# Shaping a minibinder against an archaeal Rpp14/Pop5 protein

The binder covers a largely helical surface of an Rpp14/Pop5 family protein from a Candidatus Bathyarchaeota archaeon. It is a 90-residue minibinder that lays two helices across this site.

Target sequence: MTHPRKRYLLLELDLDPQEPGDQKIMYTRLIKTLKDLFGEFGLAQIELRSIESKGNLMIVRCRRGREHMVRCAALMLAFMDGKPIKVRTLRVSGTLNSLKRFLNKGSI

Starting binder sequence: QEEEEEEEEEEAMEIVARILKRFLRRATEYLEEQEEEGSASEKEIAEFFDNVERLNYSFAKKVFEHPEKFSEEEAERLADEMLKELFGEQ

Backbone model:
């Protein structure tokens, strides 16, 4: 594959540990935010998928060339529950294995 | 009393959402233009986005800490300052 059609993003969410299941809520809010920012047509072009959530980390997948739309939309999550949440994109990759290697290197 | 505080928080949250959506939409448009034209390096794009993250969080935090102080006009002026800082104008 010389031109991967998908990009994986590793997002870090500074979630309140008192609210279990926040990653599912955050993904749903990310969908709503993308629709708010770019419309239903824009959201469809992004082809967003939830891949994996673990602790304060979330891996999502989008269409190549749509990474910045997803990264910017994730910043709107800053107001979840009336409390600022720091959101960062730690890595963008064309393959899921590269992201998992990044996580494994950090855990060692 | 409590109704007034809830109304003020709702108004502030609506103002913040509107301003950040516009700010982030403009930042996204710039990033897409730079990638299409190829005029900015990957490093310059990464630095630009780091600034977007910082300004977005700073604005959100400021409004959240003092929601009663933000009218639409005051928030719009702050948003203009954010855009000037992001794009490097005086």
């Amino acid at each position: 594959m010389t031109h991967p059609r998908k990009r994986y993003l590793l997002l870090e969410l500074d979630l309140d540990p008192q609210e279990p299941g926040d990653q599912k809520i955050m993904y749903t809010r990310l969908i709503k935010t993308l629709k708010d920012l770019f419309g239903e047509f824009g959201l469809a072009q992004i082809e967003l998928r939830s891949i994996e959530s673990k602790g304060n980390l979330m891996i999502v997948r989008c269409r190549r060339g749509r990474e910045h739309m997803v990264r910017c939309a994730a910043l709107m999550l800053a107001f979840m529950d009336g409390k600022p949440i720091k959101v960062r994109t730690l890595r963008v990759s064309g393959t899921l294995n590269s992201l998992k290697r990044f996580l494994n290197k950090g855990s060692i | 009393q409590e109704e007034e505080e809830e109304e003020e928080e709702e108004e502030a949250m609506e103002i913040v959402a509107r301003i950040l959506k516009r700010f982030l939409r403009r930042a996204t448009e710039y990033l897409e233009e730079q990638e299409e034209e190829g005029s900015a390096s990957e490093k310059e794009i990464a630095e630009f986005f780091d600034n977007v993250e910082r300004l977005n969080y700073s604005f959100a935090k400021k409004v959240f800490e003092h929601p009663e102080k933000f009218s639409e006009e005051e928030a719009e002026r702050l948003a203009d300052e954010m855009l000037k800082e992001l794009f490097g104008e005086q």

On the target, Leu37, Phe38, Cys72, Leu75, Met76 and Phe79 form a hydrophobic patch, bordered by the polar Asp36, His68 and Arg71 and by a loop running from Gly82 to Lys86.

Every structure and effect on binding here is a prediction model's best guess, not a measurement. Each round changes the current lead and is compared with it.

## Round 1: Glu3 to Thr

Changing the binder's Glu3 to Thr leaves the ranking about the same. This position lies in a loop near the chain's start, where neither side chain keeps hold of the target. The starting design remains the current lead.

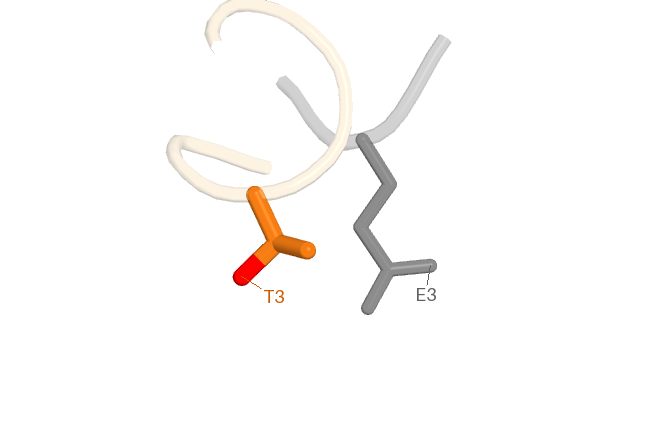
Glu3 to Thr, with the old side chain gray and the new one orange; target residues, blue in these close-ups, are too distant to appear here. Dashes in these pictures mark polar contacts in a single prediction; a bond that most other predictions lack is treated as absent in the text.

## Round 2: Met13 to Phe and Leu31 to Gly

With Met13 changed to Phe and Leu31 to Gly, both in the first helix, predicted affinity holds level. Phe13 rests against the target's Phe79 as Met did, while Gly31 gives up most of the contact with the target's His68. Elsewhere, the binder's Asp50 and Glu53 gain salt bridges to the target's Arg71. Gains and losses may cancel, and neither change is kept.

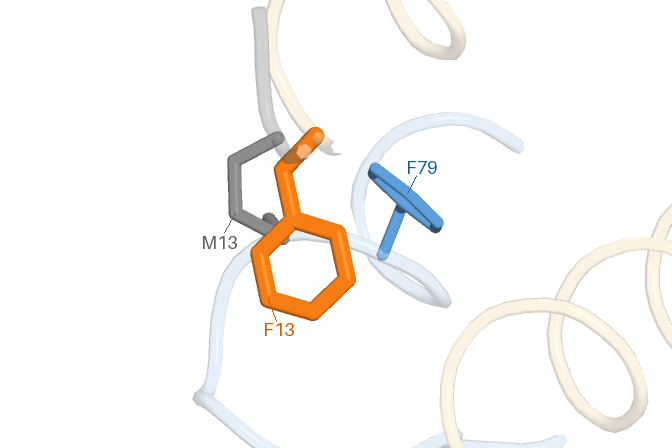
Met13 to Phe, beside the target's Phe79.

## Round 3: Leu24 to Met and Ala60 to His

Changing Leu24 to Met and Ala60 to His makes the design far less likely to bind, by the model. Previously, Leu24 in the first helix sat against the target's Cys72, Leu75 and Met76, and Ala60 in the second met its Phe79.

The model can no longer place the binder reliably, so there are no new contacts to interpret. A bulky His may crowd the space Ala occupied, or flexible Met may fit less well than branched Leu. Both are discarded.

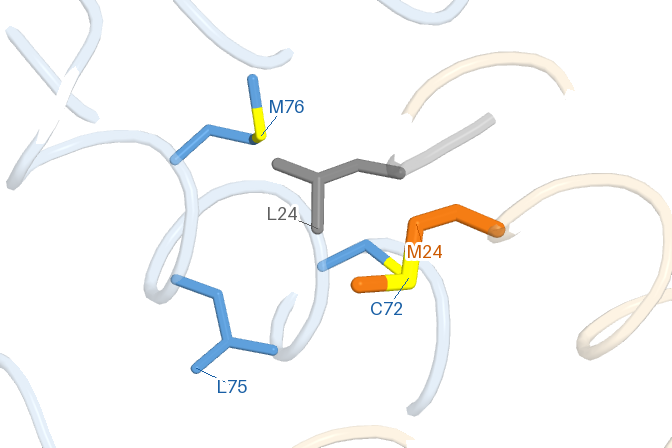
Leu24 to Met, with the target's Cys72, Leu75 and Met76.

## Round 4: Glu35 to Met and Ala60 to Ser

The design carrying Glu35 to Met and Ala60 to Ser ranks worse. In the first helix, Met35 still touches the target's His68 but loses Glu's hydrogen bond, although the binder's Glu32 picks one up. Ser60 only grazes the target's Phe79 and Pro84.

Together with round 3, this suggests that position 60 prefers a small nonpolar side chain, though it has not changed alone. The current lead stays.

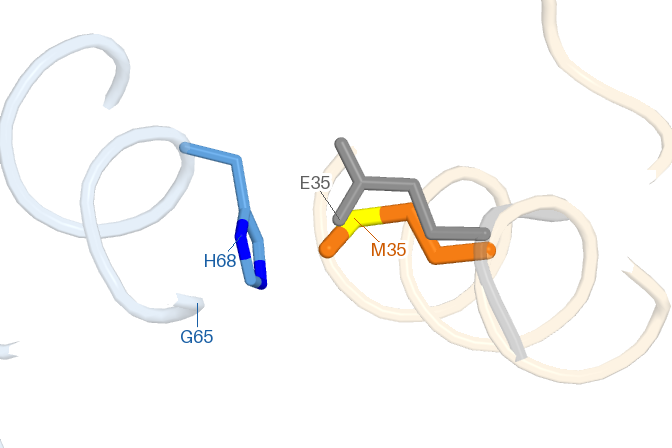
Glu35 to Met, near the target's Gly65 and His68.

## Round 5: Leu31 to Val and Ala46 to Asn

When Leu31 becomes Val and Ala46 becomes Asn, predicted affinity increases. The shorter Val keeps contact with the target's His68, which now also meets the binder's Thr28 and hydrogen-bonds to its Glu32. In the second helix, Ala46 had no lasting partner, whereas Asn46 hydrogen-bonds to the target's Arg71.

An amide oxygen is a natural acceptor for arginine, and Val may let its neighbors settle around the histidine. Either could account for the gain, and both enter the current lead.

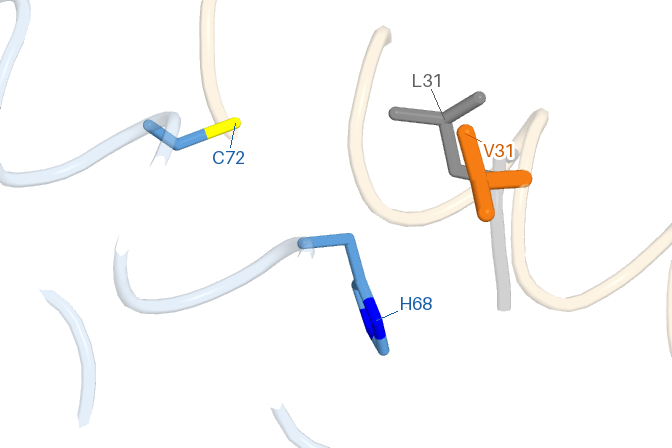
Leu31 to Val, with the target's His68 and Cys72.

## Round 6: Lys21 to Met and Glu32 to Lys

Predicted affinity decreases with Lys21 to Met and Glu32 to Lys, both in the first helix. Met21 still lies against the target's Asp36 and Leu37, but has no charge to sustain the salt bridge with Asp36. Lys32 loses the hydrogen bond to the target's His68 and hardly reaches it.

Each change removes a polar pairing at the rim of the patch, so either may be responsible. Neither is carried forward.

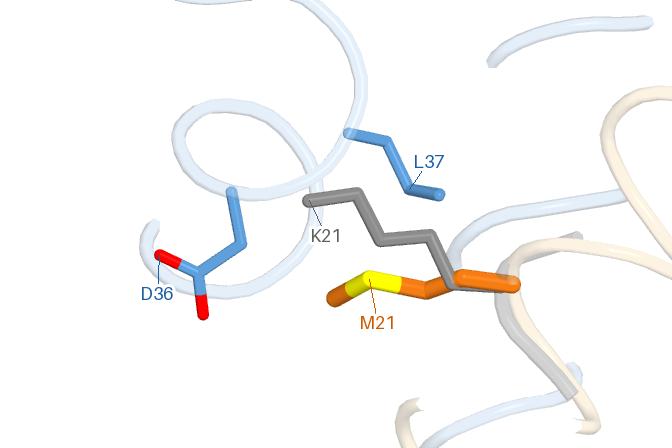
Lys21 to Met, beside the target's Asp36 and Leu37.

## Round 7: Phe49 to Met

Phe49 to Met, in the second helix, ranks better. The Phe ring touched the target's His68, Arg71 and Cys72, while Met retains only His68 and Arg71. The binder's Glu53 gains a hydrogen bond to the backbone of the target's Arg88, but Asn46 loses its bond to Arg71.

The contacts do not clearly explain the gain. Perhaps a slim, flexible side chain fits beside these polar residues more easily than a rigid ring. Met49 joins the current lead.

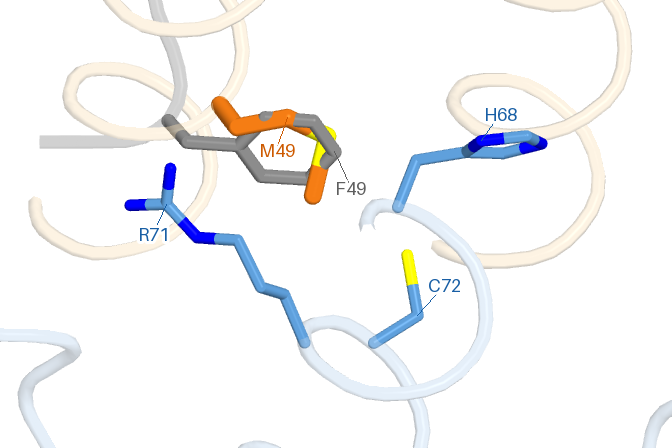
Phe49 to Met, with the target's His68, Arg71 and Cys72.

## Round 8: Leu24 to Gln

With Leu24 changed to Gln, the binder is less likely to bind, by the model. Gln touches the same target residues, Cys72, Leu75 and Met76, but places a polar amide among nonpolar side chains. Burying that group probably costs favorable interactions with water that the patch cannot replace. The same neighbors can thus hide a poorer chemical match, and Leu24 stays.

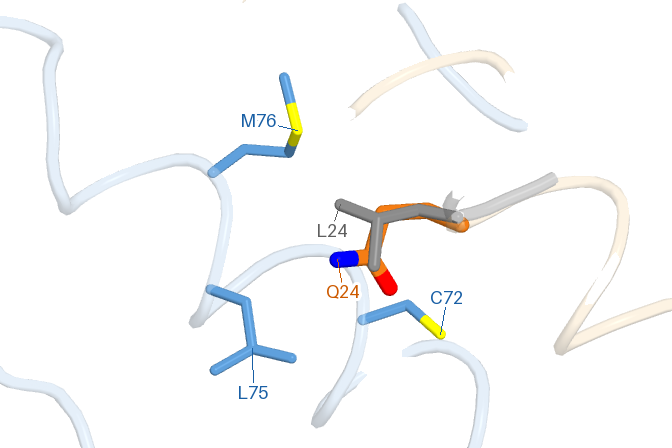
Leu24 to Gln, against the target's Cys72, Leu75 and Met76.

## Round 9: Ala17 to Leu and Asp50 to Glu

Ala17 to Leu together with Asp50 to Glu increases predicted affinity. In the first helix, Ala17 only brushed the target's Met76, while the longer Leu reaches its Phe79. In the second, Glu50 loses Asp's salt bridge to the target's Arg71, and the binder's Asn46 regains its hydrogen bond there.

Covering more of an aromatic ring with a nonpolar side chain is a plausible benefit, though this round cannot separate the two changes. Both pass into the current lead.

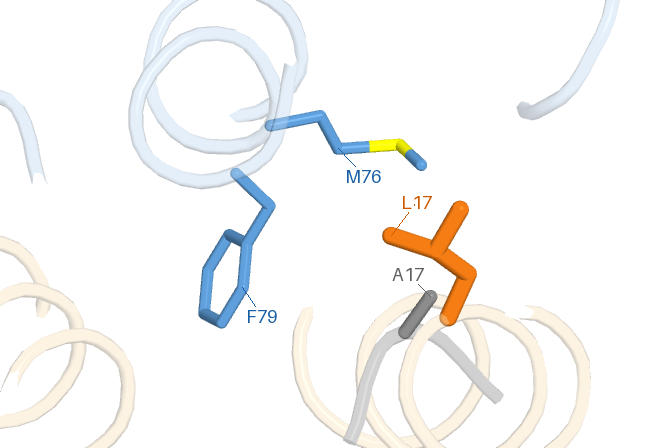
Ala17 to Leu, near the target's Met76 and Phe79.

## Round 10: Lys21 to Phe and Glu42 to Leu

Changing Lys21 to Phe and Glu42 to Leu gives a design that ranks worse. Phe21 keeps Lys's target neighbors, Asp36, Leu37 and Met76, but loses the salt bridge. The binder's Arg25 also loses its hydrogen bond to the Asp36 backbone. Position 42, in the second helix, stays clear of the target either way.

As in round 6, a nonpolar residue at position 21 may suit its acidic neighbor poorly. Both changes are dropped.

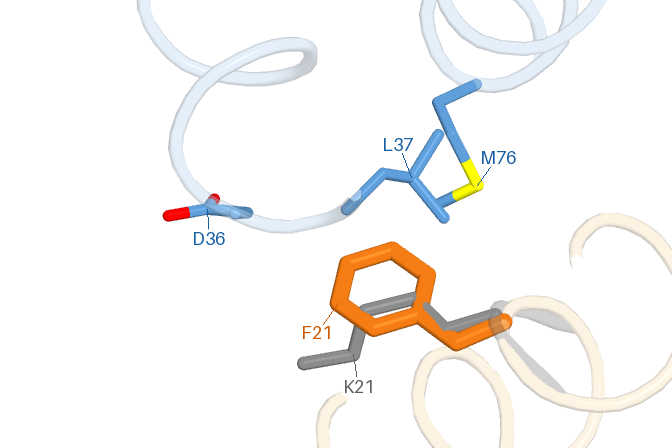
Lys21 to Phe, with the target's Asp36, Leu37 and Met76.

## Round 11: Thr28 to Ala

Thr28 to Ala makes no real difference to predicted affinity. From the first helix, Thr touches the target's Phe38, His68 and Cys72, whereas Ala reaches only Phe38. The lost contacts may contribute little, or Ala's preference for helices may offset them. The current lead keeps Thr.

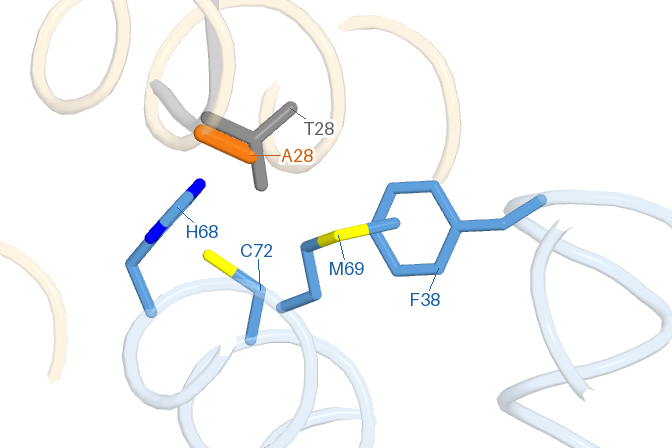
Thr28 to Ala, among the target's Phe38, His68, Met69 and Cys72.

## Round 12: Glu42 to Leu and Ser58 to Glu

The pair Glu42 to Leu and Ser58 to Glu ranks about level with the current lead and is not adopted. Neither second-helix position engages the target, before or after.

Leu42 being tolerated here points toward Phe21 as the problem in round 10. Yet the salt bridge from Lys21 to the target's Asp36 also disappears here, at no evident cost, so its loss alone probably does not explain that result.

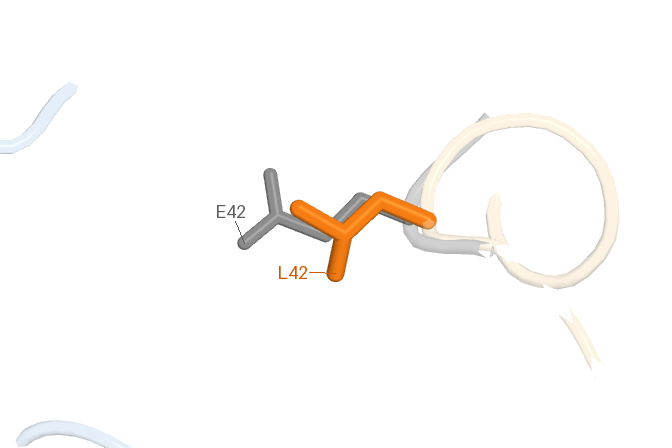
Glu42 to Leu, with no target residue near enough to be drawn.

## Round 13: Glu10 to Arg and Arg25 to Lys

After Glu10 to Arg and Arg25 to Lys, both in the first helix, the design is about as likely to bind, by the model. Position 10 remains away from the target. Lys25 still leans on the target's Leu37 but loses Arg's hydrogen bonds to the backbone of Asp36 and Leu37. Those bonds seem dispensable in this setting, and the current lead is unchanged.

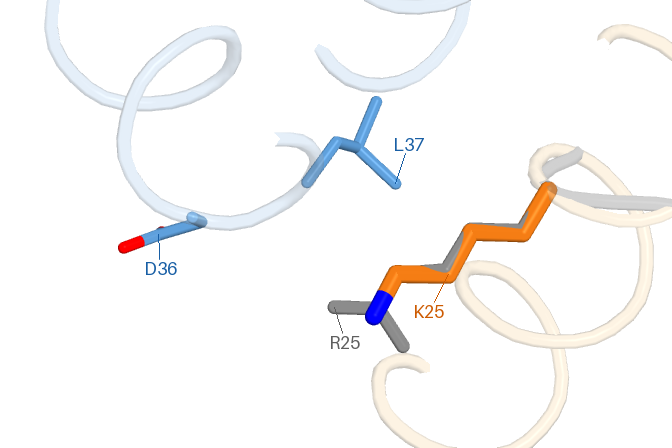
Arg25 to Lys, beside the target's Asp36 and Leu37.

## Round 14: Val31 to Asp and Phe64 to Tyr

Predicted affinity decreases sharply with Val31 to Asp and Phe64 to Tyr. Asp31 still touches the target's His68. In the second helix, Tyr64 keeps Phe's contacts with the target's Phe79, Gly82, Lys83 and Pro84, and adds a hydrogen bond to the Phe79 backbone. The binder's Lys21, meanwhile, loses touch with Asp36 and Met76.

The contacts leave so large a drop unexplained. Partly burying Asp's charge or accommodating Tyr's hydroxyl could be costly, and neither change is kept.

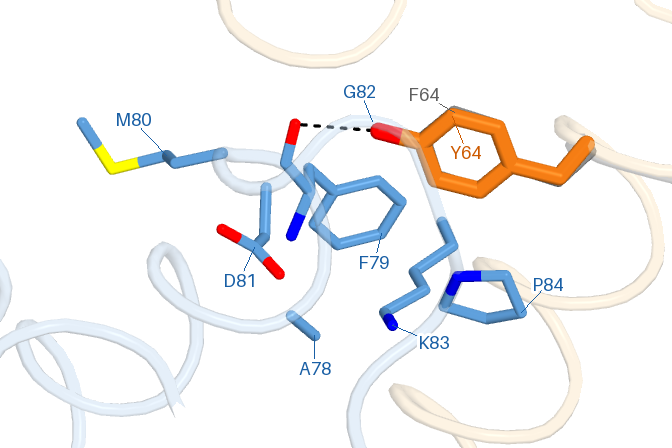
Phe64 to Tyr, along the target's stretch from Ala78 to Pro84.

## Round 15: Met49 to Gln and Phe64 to Leu

With Met49 changed to Gln and Phe64 to Leu, the design ranks far worse. Gln49 leaves the target's Arg71 and Cys72 to hydrogen-bond with His68. Leu64 retains the target's Phe79 but loses Gly82, Lys83 and Pro84, and the binder's Ala60 also parts from Pro84.

A weaker grip on the loop is a plausible cause, as is added polarity at position 49. The current lead keeps Met49 and Phe64.

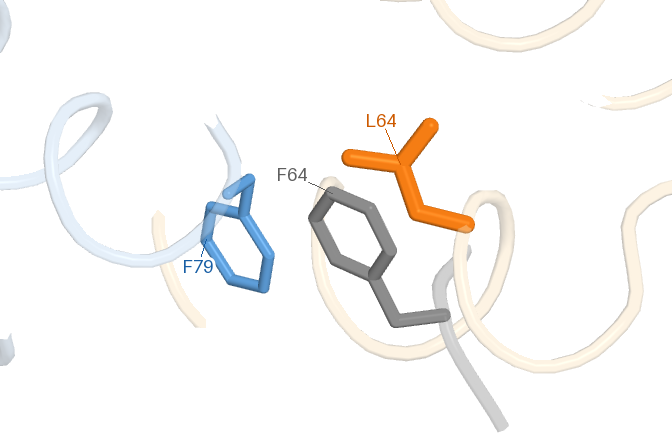
Phe64 to Leu near the target's Phe79, with the old binder overlaid on the new pose.

## Round 16: Glu50 to Asp

Returning Glu50 to Asp leaves predicted affinity essentially unchanged, so Glu stays. Glu hardly meets the target's Arg71, while Asp restores the salt bridge as the binder's Asn46 loses its hydrogen bond there. The two positions seem to trade off as partners for the arginine.

Because this undoes only one of round 9's changes without erasing the gain, it points to Leu17 as the useful one.

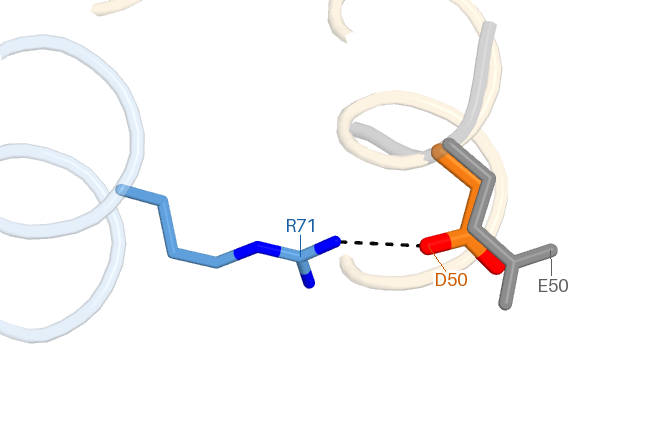
Glu50 to Asp, beside the target's Arg71.

## The final design

The best design is the one from round 9, carrying Ala17 to Leu, Leu31 to Val, Ala46 to Asn, Phe49 to Met and Asp50 to Glu. It ranks far better than the start, and the model is confident in its interface.

Final binder sequence: QEEEEEEEEEEAMEIVLRILKRFLRRATEYVEEQEEEGSASEKEINEFMENVERLNYSFAKKVFEHPEKFSEEEAERLADEMLKELFGEQ

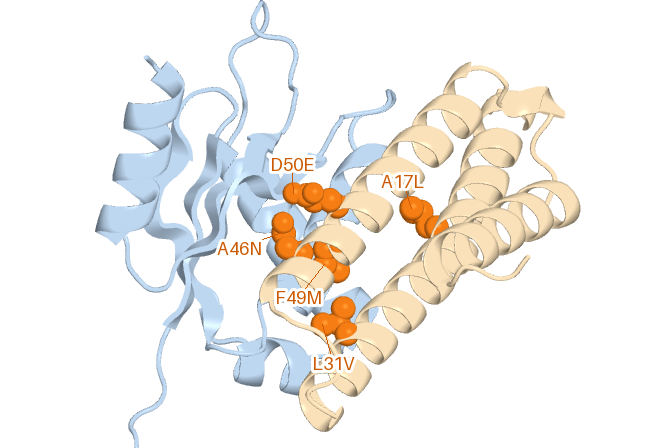
The whole final complex, with the target pale blue, the binder pale orange and side chains that differ from the start as orange spheres.

## What this target wants from a binder

The predictions favor nonpolar cover for the hydrophobic patch. The binder's Leu24 sits on the target's Cys72, Leu75 and Met76, while its Val16, Leu17, Leu20, Phe59, Ala60, Val63 and Phe64 surround the target's Phe79. Single changes support Leu over Gln at 24, Leu over Ala at 17 and Met over Phe at 49. Paired changes more tentatively favor a small nonpolar residue at 60, and Phe at 64 to span the target's loop.

At the rim, the favored design places Lys21 by the target's Asp36, Val31 and Glu32 by its His68, and Asn46 and Glu53 by its Arg71. Binder positions 3, 10, 42 and 58 appear to matter little.

The predictions argue against a polar residue at 24 and, less certainly, against nonpolar residues at 21, Asp at 31, Gln at 49 or replacing Ala60 or Phe64. They give no reason to pursue a new hydrogen bond or salt bridge at the expense of the nonpolar fit.